# A minibinder against bacterial tRNA-specific adenosine deaminase

The surface covered by the binder centred on a target loop carrying serine, arginine, tryptophan and proline. On one side lay a partly hydrophobic patch of strands and a short helix, and on the other a longer helix with polar, basic and hydrophobic side chains. This surface belonged to bacterial tRNA-specific adenosine deaminase, the enzyme that converts adenosine to inosine in tRNA.

Target sequence: MSDEYYMSLAIEEAKKAADVNEVPVGAVIVYNDQVIAKCHNYKEHSNKTIAHAEILAIEKANCYFDSWYLNDCTLYVTLEPCMMCTGAIVQSRIKRVVFGAADSRWPGMSILLNDYTYNHEVELTSGVLKEECSSILSNYFRSKRRIC

Starting binder, 86 residues: NSLEEQLKKLPPGSPAYKAIKKQIKARKMIIEKLEAMLYNIRDGAMSKREAKRILKMHERIVRRHKFENDPDIIKLLRQIREAIAA

The two are predicted to dock like this:
């Protein structure tokens, strides 16, 4: 299946997050052309600082394999991972990350991977369904600014 | 563009080749981030106050990677400053 197909599944998860007033980020993990995790941001409802879509998806994939080791997995996420999630991704040995929208508010994974050397190299692809991913985020943040 | 031309002149796998490839990747990502920022300001998803703070971060990143004289990046930064001032 294409990168666009799997990103579309992550977008569906992002929309679920928007529907429950979470920052609308969705994540999907793929192994051998099989979706093994679909998650969205859940920080506000769980009261857990680390409950980002990427972290939740990694945890589900860890359960799938009964292992911390995700070296043959690809992570699809609608927004560029932050530094917390970048660390988790590198530690999990995920082979490849595909993101939709670049994060304009933080340096993010793209700069962190470029500026430093790690014991695990992550293949990074950006911009897959970028316009759709950006639109979901901008609609969410615009609606919150109008309320405040 | 100019970096792509420089890359063609270098032996693949050389230290200079690897350095230019890393610069090409950094340039692409910086442009994507600035474009995302401009979109968010124009769409009302990022306030002007927030944008002023975040712009300083992007300017530091641009400077660290030596792109302060890149015409495309200069143009994007100008558009962002104009959007903040509007």
């Amino acid at each position: 299946m294409s990168d666009e197909y799997y990103m579309s599944l992550a977008i569906e998860e992002a929309k679920k997050a928007a529907d429950v007033n979470e920052v609308p980020v969705g994540a999907v993990i793929v192994y051998n052309d099989q979706v093994i995790a679909k998650c969205h941001n859940y920080k506000e409802h769980s009261n857990k600082t680390i409950a980002h879509a990427e972290i939740l998806a990694i945890e589900k994939a860890n359960c799938y394999f009964d292992s911390w080791y995700l070296n043959d997995c690809t992570l699809y996420v609608t927004l560029e991972p932050c530094m917390m999630c970048t660390g988790a991704i590198v530690q999990s040995r995920i082979k490849r990350v595909v993101f939709g929208a670049a994060d304009s508010r933080w340096p993010g994974m793209s700069i962190l991977l470029n500026d430093y050397t790690y014991n695990h190299e992550v293949e990074l692809t950006s911009g897959v369904l970028k316009e759709e991913c950006s639109s979901i985020l901008s609609n969410y943040f615009r609606s919150k600014r109008r309320i405040c | 563009n100019s970096l792509e031309e420089q890359l063609k002149k270098l032996p693949p796998g050389s230290p200079a080749y690897k350095a230019i490839k890393k610069q090409i990747k950094a340039r692409k990502m910086i442009i994507e981030k600035l474009e995302a920022m401009l979109y968010n300001i124009r769409d009302g998803a990022m306030s002007k106050r927030e944008a002023k703070r975040i712009l300083k971060m992007h300017e530091r990143i641009v400077r660290r990677h030596k792109f302060e004289n890149d015409p495309d990046i200069i143009k994007l930064l100008r558009q962002i400053r104009e959007a903040i001032a509007a």

The binder met the target with its second and third helices and the loop between them. All structures and effects on binding described here were computed predictions, and none was measured. Every mutation was made in the binder, and each trial was built on and compared with the current lead, initially the starting design.

## Position 33 and the target's central loop

Trial 1, K33→N + A45→D, was predicted to weaken binding greatly. In helix 2, the binder's K33 had formed a salt bridge with target E80 and hydrogen bonds to the backbone of target D103, W106 and P107. A45, in the binder's loop, had rested against target S138. Asparagine lacks lysine's reach and charge, but the variant could not be placed reliably on the target, and neither mutation could be blamed alone.

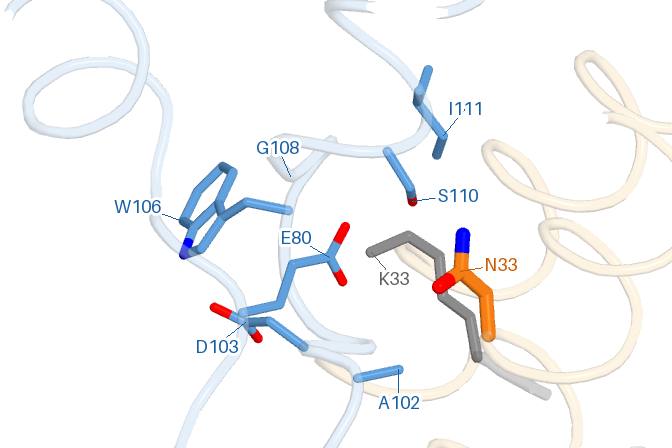
Binder K33→N, with the old side chain in gray, the new one in orange, and target residues including E80, D103 and W106 in blue. In every panel, a dashed line is a polar contact in that particular model; only those that persist from model to model count as bonds in the text.

Trial 2, K33→Q + A45→E, also came out far behind in the prediction. Longer side chains still left position 33 uncharged and put an acid where a small alanine had met target S138. Again there was no dependable bound structure to inspect.

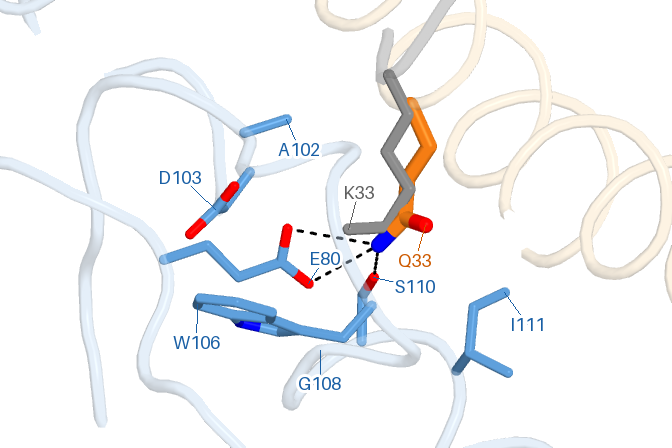
Binder K33→Q near target E80, D103 and W106.

With K33→I + I54→H in trial 3, computed binding went down sharply. Isoleucine could supply none of lysine's polar bonds, while histidine replaced a helix 3 residue that had leaned on target R105. The binder's placement was uncertain here too. Loss of K33 was common to these trials, making it a likely, though unisolated, cause.

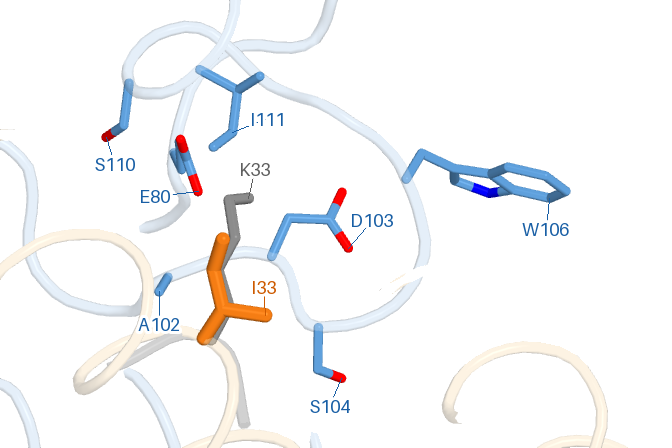
Binder K33→I near target E80, W106 and I111.

## Along the helices and their connecting loop

Trial 4, A26→F + A36→Q, was predicted to strengthen binding greatly, and became the current lead. Both helix 2 alanines had only grazed the target. Now F26 lay against target I111 and N114, while Q36 met target A102 and S104 and hydrogen-bonded to S134. Nearby, the binder's K25 gained a hydrogen bond to the backbone of target L124, as K22 and K28 lost theirs. Filling unused space plausibly helped, though this trial could not say at which position.

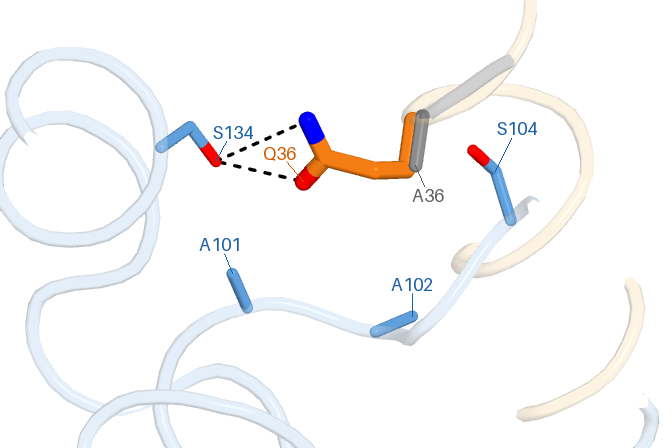
Binder A36→Q beside target A102, S104 and S134.

Trial 5, M37→W + H58→R, gave a much poorer predicted binder. M37 in helix 2 and H58 in helix 3 had both touched target S104, with the histidine hydrogen-bonding to its backbone. Larger residues may have crowded that spot, but no trustworthy arrangement emerged to confirm it.

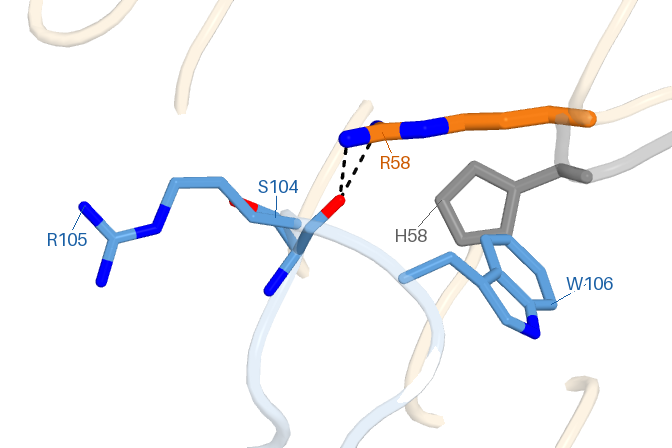
Binder H58→R beside target S104, R105 and W106.

In trial 6, E32→T + G44→I was predicted to impair binding severely. E32 in helix 2 had hydrogen-bonded to target S126, whereas the shorter threonine merely brushed target A102 and K130. In the binder's loop, I44 kept glycine's backbone hydrogen bond to target R145. The cost could have come from the lost bond, from straining the loop with a branched residue, or both.

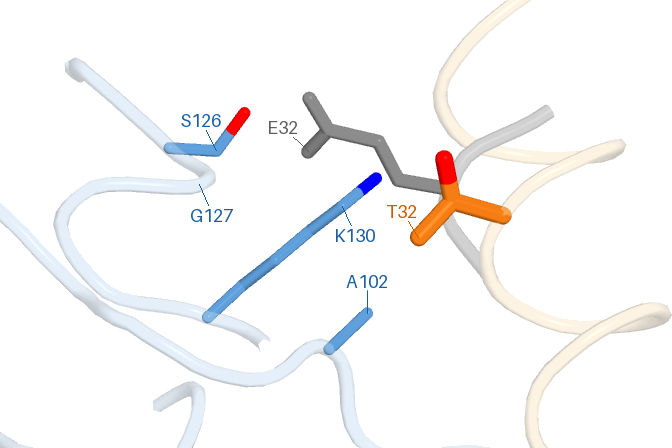
Binder E32→T near target A102, S126 and K130.

Trial 7, M46→R, came out behind in the prediction. This loop methionine had rested on target R105, and arginine kept the contact but brought like charges together. Repulsion probably explained why the binder's E50 lost its salt bridge to R105, and why the backbone hydrogen bonds from binder G44 and A45 disappeared.

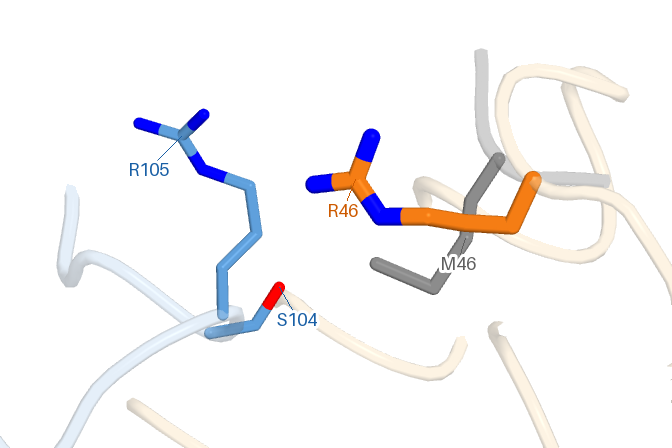
Binder M46→R beside target S104 and R105.

## Around target N114, R105 and S134

Computed binding fell steeply in trial 8, with F26→W + R64→Q. Tryptophan still touched target I111 and N114, but glutamine in helix 3 gave up arginine's salt bridge to target D115 and found no lasting partner. Although that bridge was the more visible loss, the larger ring could also have been responsible.

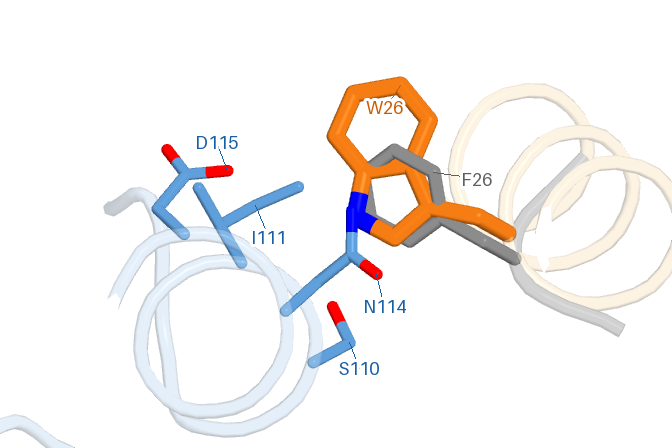
Binder F26→W near target I111, N114 and D115.

Trial 9, E50→F, left predicted binding about the same and was not kept. In helix 3, a salt bridge to target R105 gave way to a ring lying against that arginine, while binder N40, A45 and M46 lost contacts with the target's loop. The new packing may have offset those losses.

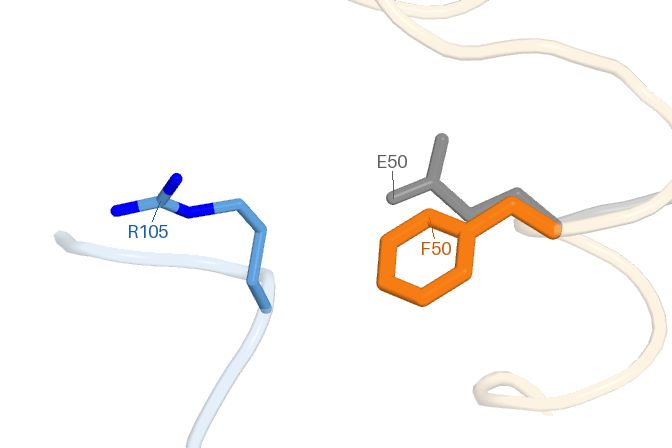
Binder E50→F beside target R105.

Trial 10, F26→R + M46→Y, was predicted to weaken binding greatly. R26 hydrogen-bonded to the backbone of target N114 but no longer covered I111. Y46 stayed against target R105 and added a hydrogen bond to S104. The new polar bonds apparently could not replace the lost hydrophobic contact, though the two mutations were not separated.

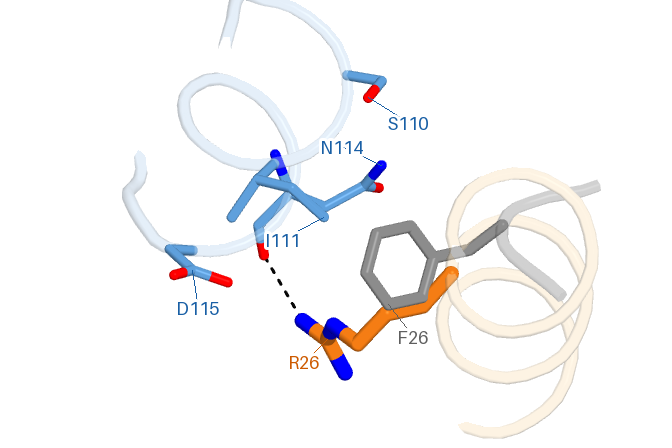
Binder F26→R near target I111 and N114.

The reversion Q36→A in trial 11 made little difference to computed binding, so the current lead kept Q36. Alanine lost the hydrogen bond to target S134 and scarcely reached A102 and S104. Because this variant differed from the start only by A26→F, it pointed to phenylalanine as the main source of the gain in trial 4.

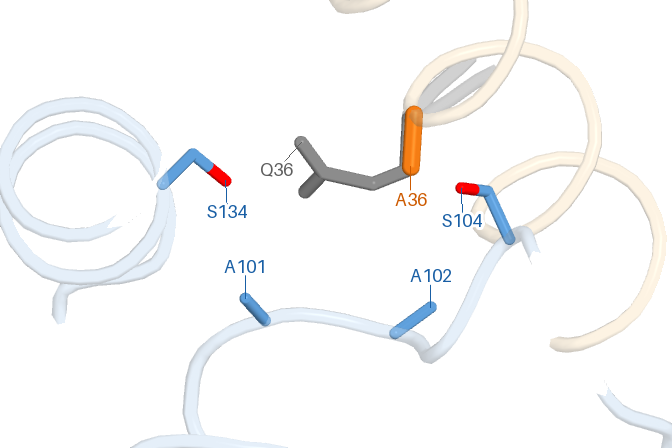
Binder Q36→A beside target A102, S104 and S134.

## The strand patch and the surfaces around the central loop

Trial 12, M29→F, produced a better predicted binder and became the current lead. In helix 2, phenylalanine touched the same target residues as methionine had: S110, L124 and S126. The contacts alone did not explain the gain, but a flat, less flexible side chain may have fitted this patch more snugly.

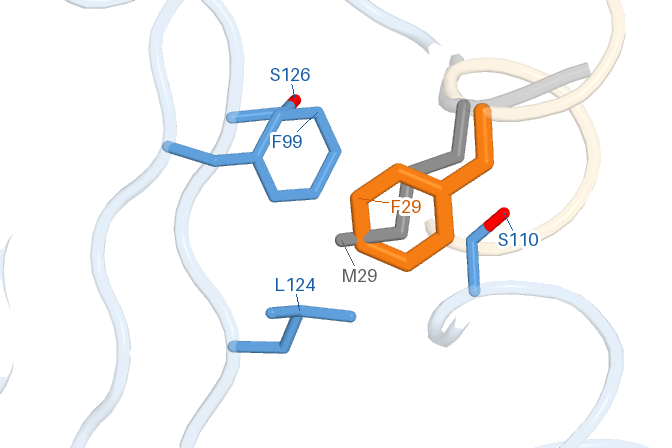
Binder M29→F among target F99, S110, L124 and S126.

With A45→S + E50→Y in trial 13, computed binding went down. Serine preserved alanine's backbone hydrogen bond to target R105 and its contact with S138. Tyrosine traded the salt bridge for packing against target R105, I147 and C148, plus a hydrogen bond to the C148 backbone. Since phenylalanine had been tolerated at position 50, either new hydroxyl was a possible culprit, but the contacts offered no clear reason.

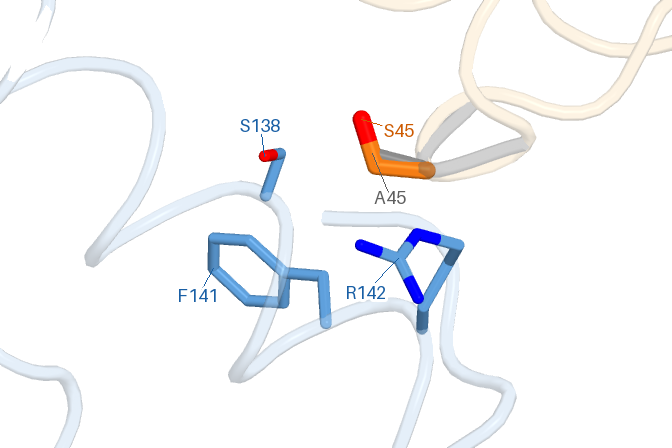
Binder A45→S near target S138, F141 and R142.

Trial 14, the reversion F26→A, was predicted to impair binding. Alanine lost touch with target I111 and hardly reached N114, and the binder's K25 lost its hydrogen bond to target L124. Binder K22 regained its bond to the N114 backbone, apparently without making up the difference. This supported a direct role for the ring.

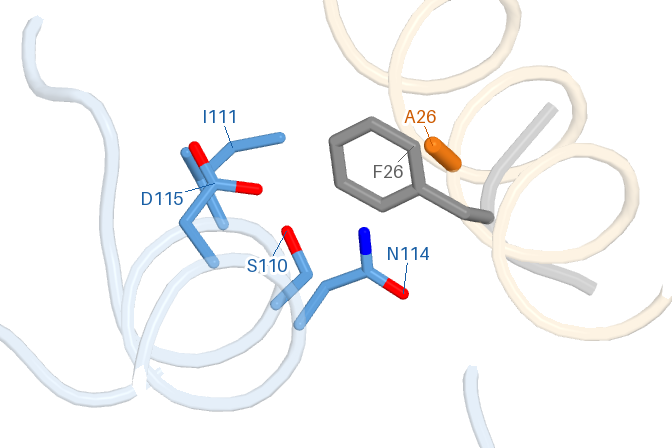
Binder F26→A near target I111 and N114.

Trial 15, F26→W on its own, came out far behind in the prediction. Tryptophan remained against target N114 but left I111, suggesting that the double ring fitted this site poorly. It also meant that the drop in trial 8 could not simply be assigned to R64→Q.

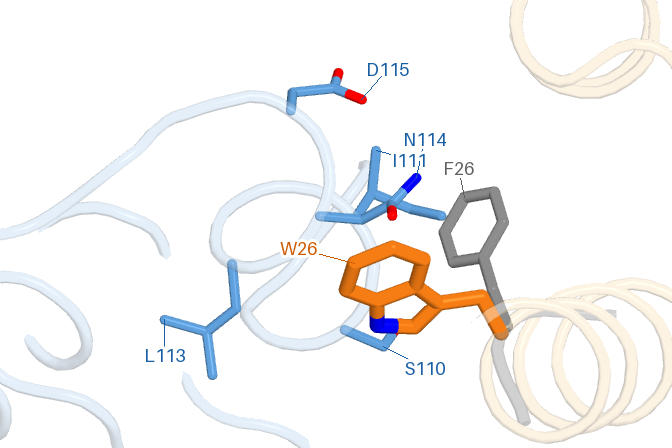
Binder F26→W near target I111, L113 and N114.

In trial 16, K33→R was roughly level with the current lead in predicted binding, and lysine stayed. Arginine retained the salt bridge to target E80 and hydrogen bonds to the D103 and W106 backbone, though not to P107. Set beside the neutral replacements, this suggested that the site needed a long, positively charged hydrogen-bond donor.

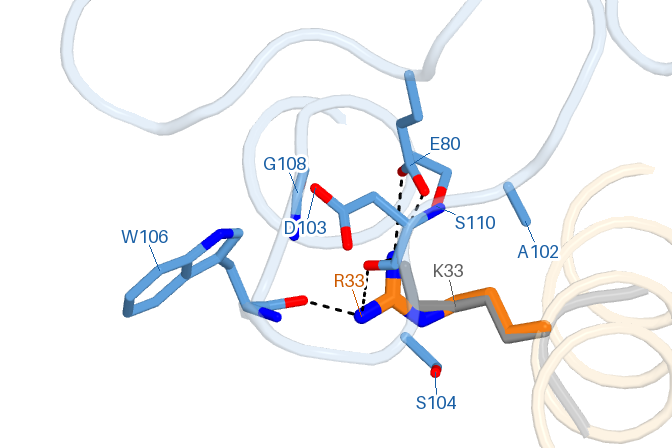
Binder K33→R near target E80, D103 and W106.

Trial 17, F26→Y, gave a poorer predicted binder. Tyrosine met target I111 and N114 just as phenylalanine had, so the contacts left the result unexplained. Its hydroxyl may have been partly shielded from water without gaining a partner.

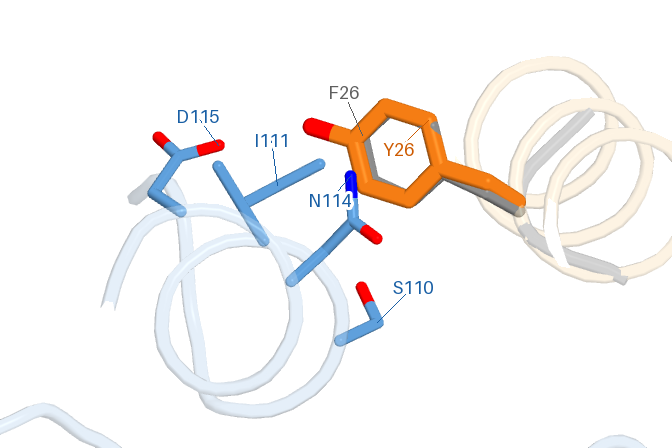
Binder F26→Y near target I111 and N114.

## Between the central loop and the long target helix

Trial 18 applied Q36→A to the current lead, now carrying F29, and computed binding was essentially unchanged. Alanine touched target A102 but gave up S104 and the hydrogen bond to S134. Glutamine was carried forward, although its contacts again seemed dispensable.

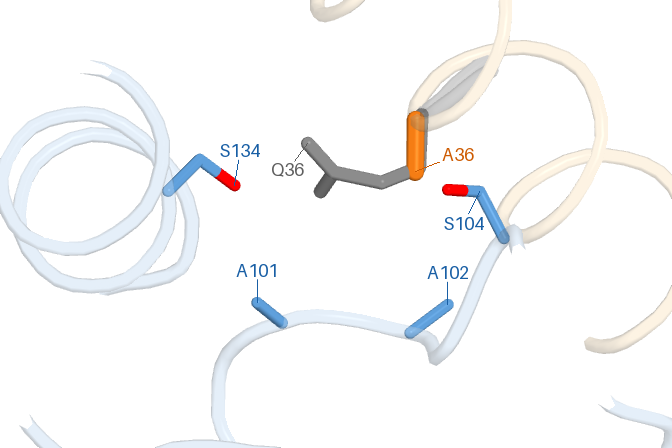
Binder Q36→A near target A102, S104 and S134.

Trial 19, N40→F + I54→V, was predicted to improve binding, and both mutations entered the current lead. In helix 2, N40 had hydrogen-bonded to target S104, whereas F40 nestled among target R105, L137, S138 and F141, spanning the loop and the long helix. V54 kept isoleucine's contact with target R105. The ring's broad, largely nonpolar contact was a plausible source of the gain, but neither mutation was tested alone.

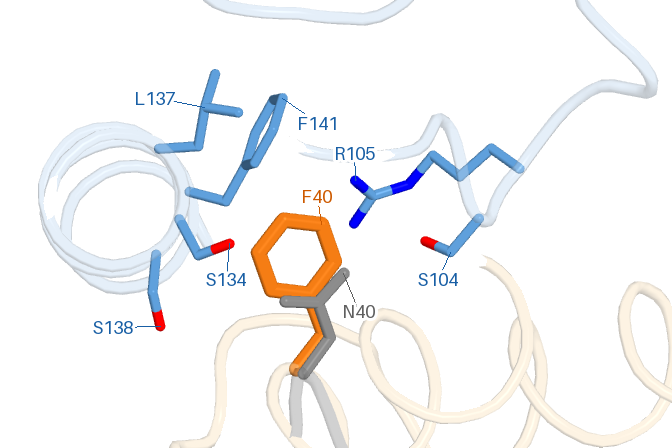
Binder N40→F among target R105, L137, S138 and F141.

## The whole interface

The best design overall carried A26→F + M29→F + A36→Q + N40→F + I54→V. It came out far ahead of the starting design in the prediction, with a confidently modelled interface.

Final sequence: NSLEEQLKKLPPGSPAYKAIKKQIKFRKFIIEKLEQMLYFIRDGAMSKREAKRVLKMHERIVRRHKFENDPDIIKLLRQIREAIAA

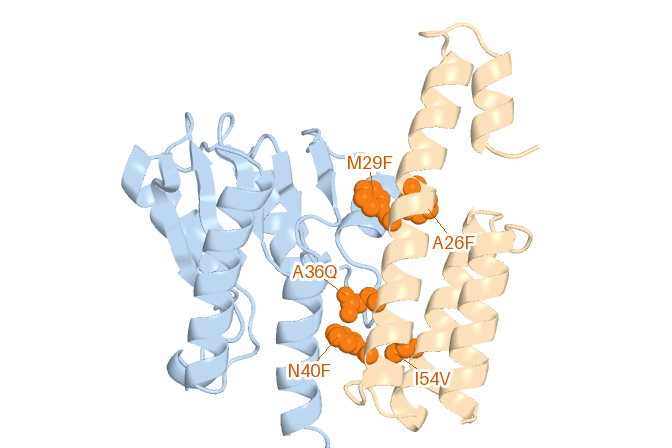
The final complex, with the target in pale blue, the binder in pale orange, and side chains that differ from the start as orange spheres.

At the centre, the predictions favored lysine or arginine at binder position 33, reaching target E80 and the loop backbone. Around it, they favored phenylalanine along helix 2: at 26 against target I111 and N114, at 29 on the strand patch, and, together with V54, at 40 against target L137 and F141. Position 26 was selective, since alanine, tyrosine and especially tryptophan all lowered computed binding. By contrast, position 36 accepted alanine or glutamine, and position 50 glutamate or phenylalanine.

The favored design also kept binder E32 by target S126, M37 and H58 by target S104, R64 by target D115, and the small G44 and A45 in its loop, although these were changed only in paired mutations. The predictions argued against a positive charge at 46 beside target R105 and, less directly, against a neutral residue at 33 or extra bulk at 37 and 58. Above all, they favored well-fitting hydrophobic rings around an intact charged anchor.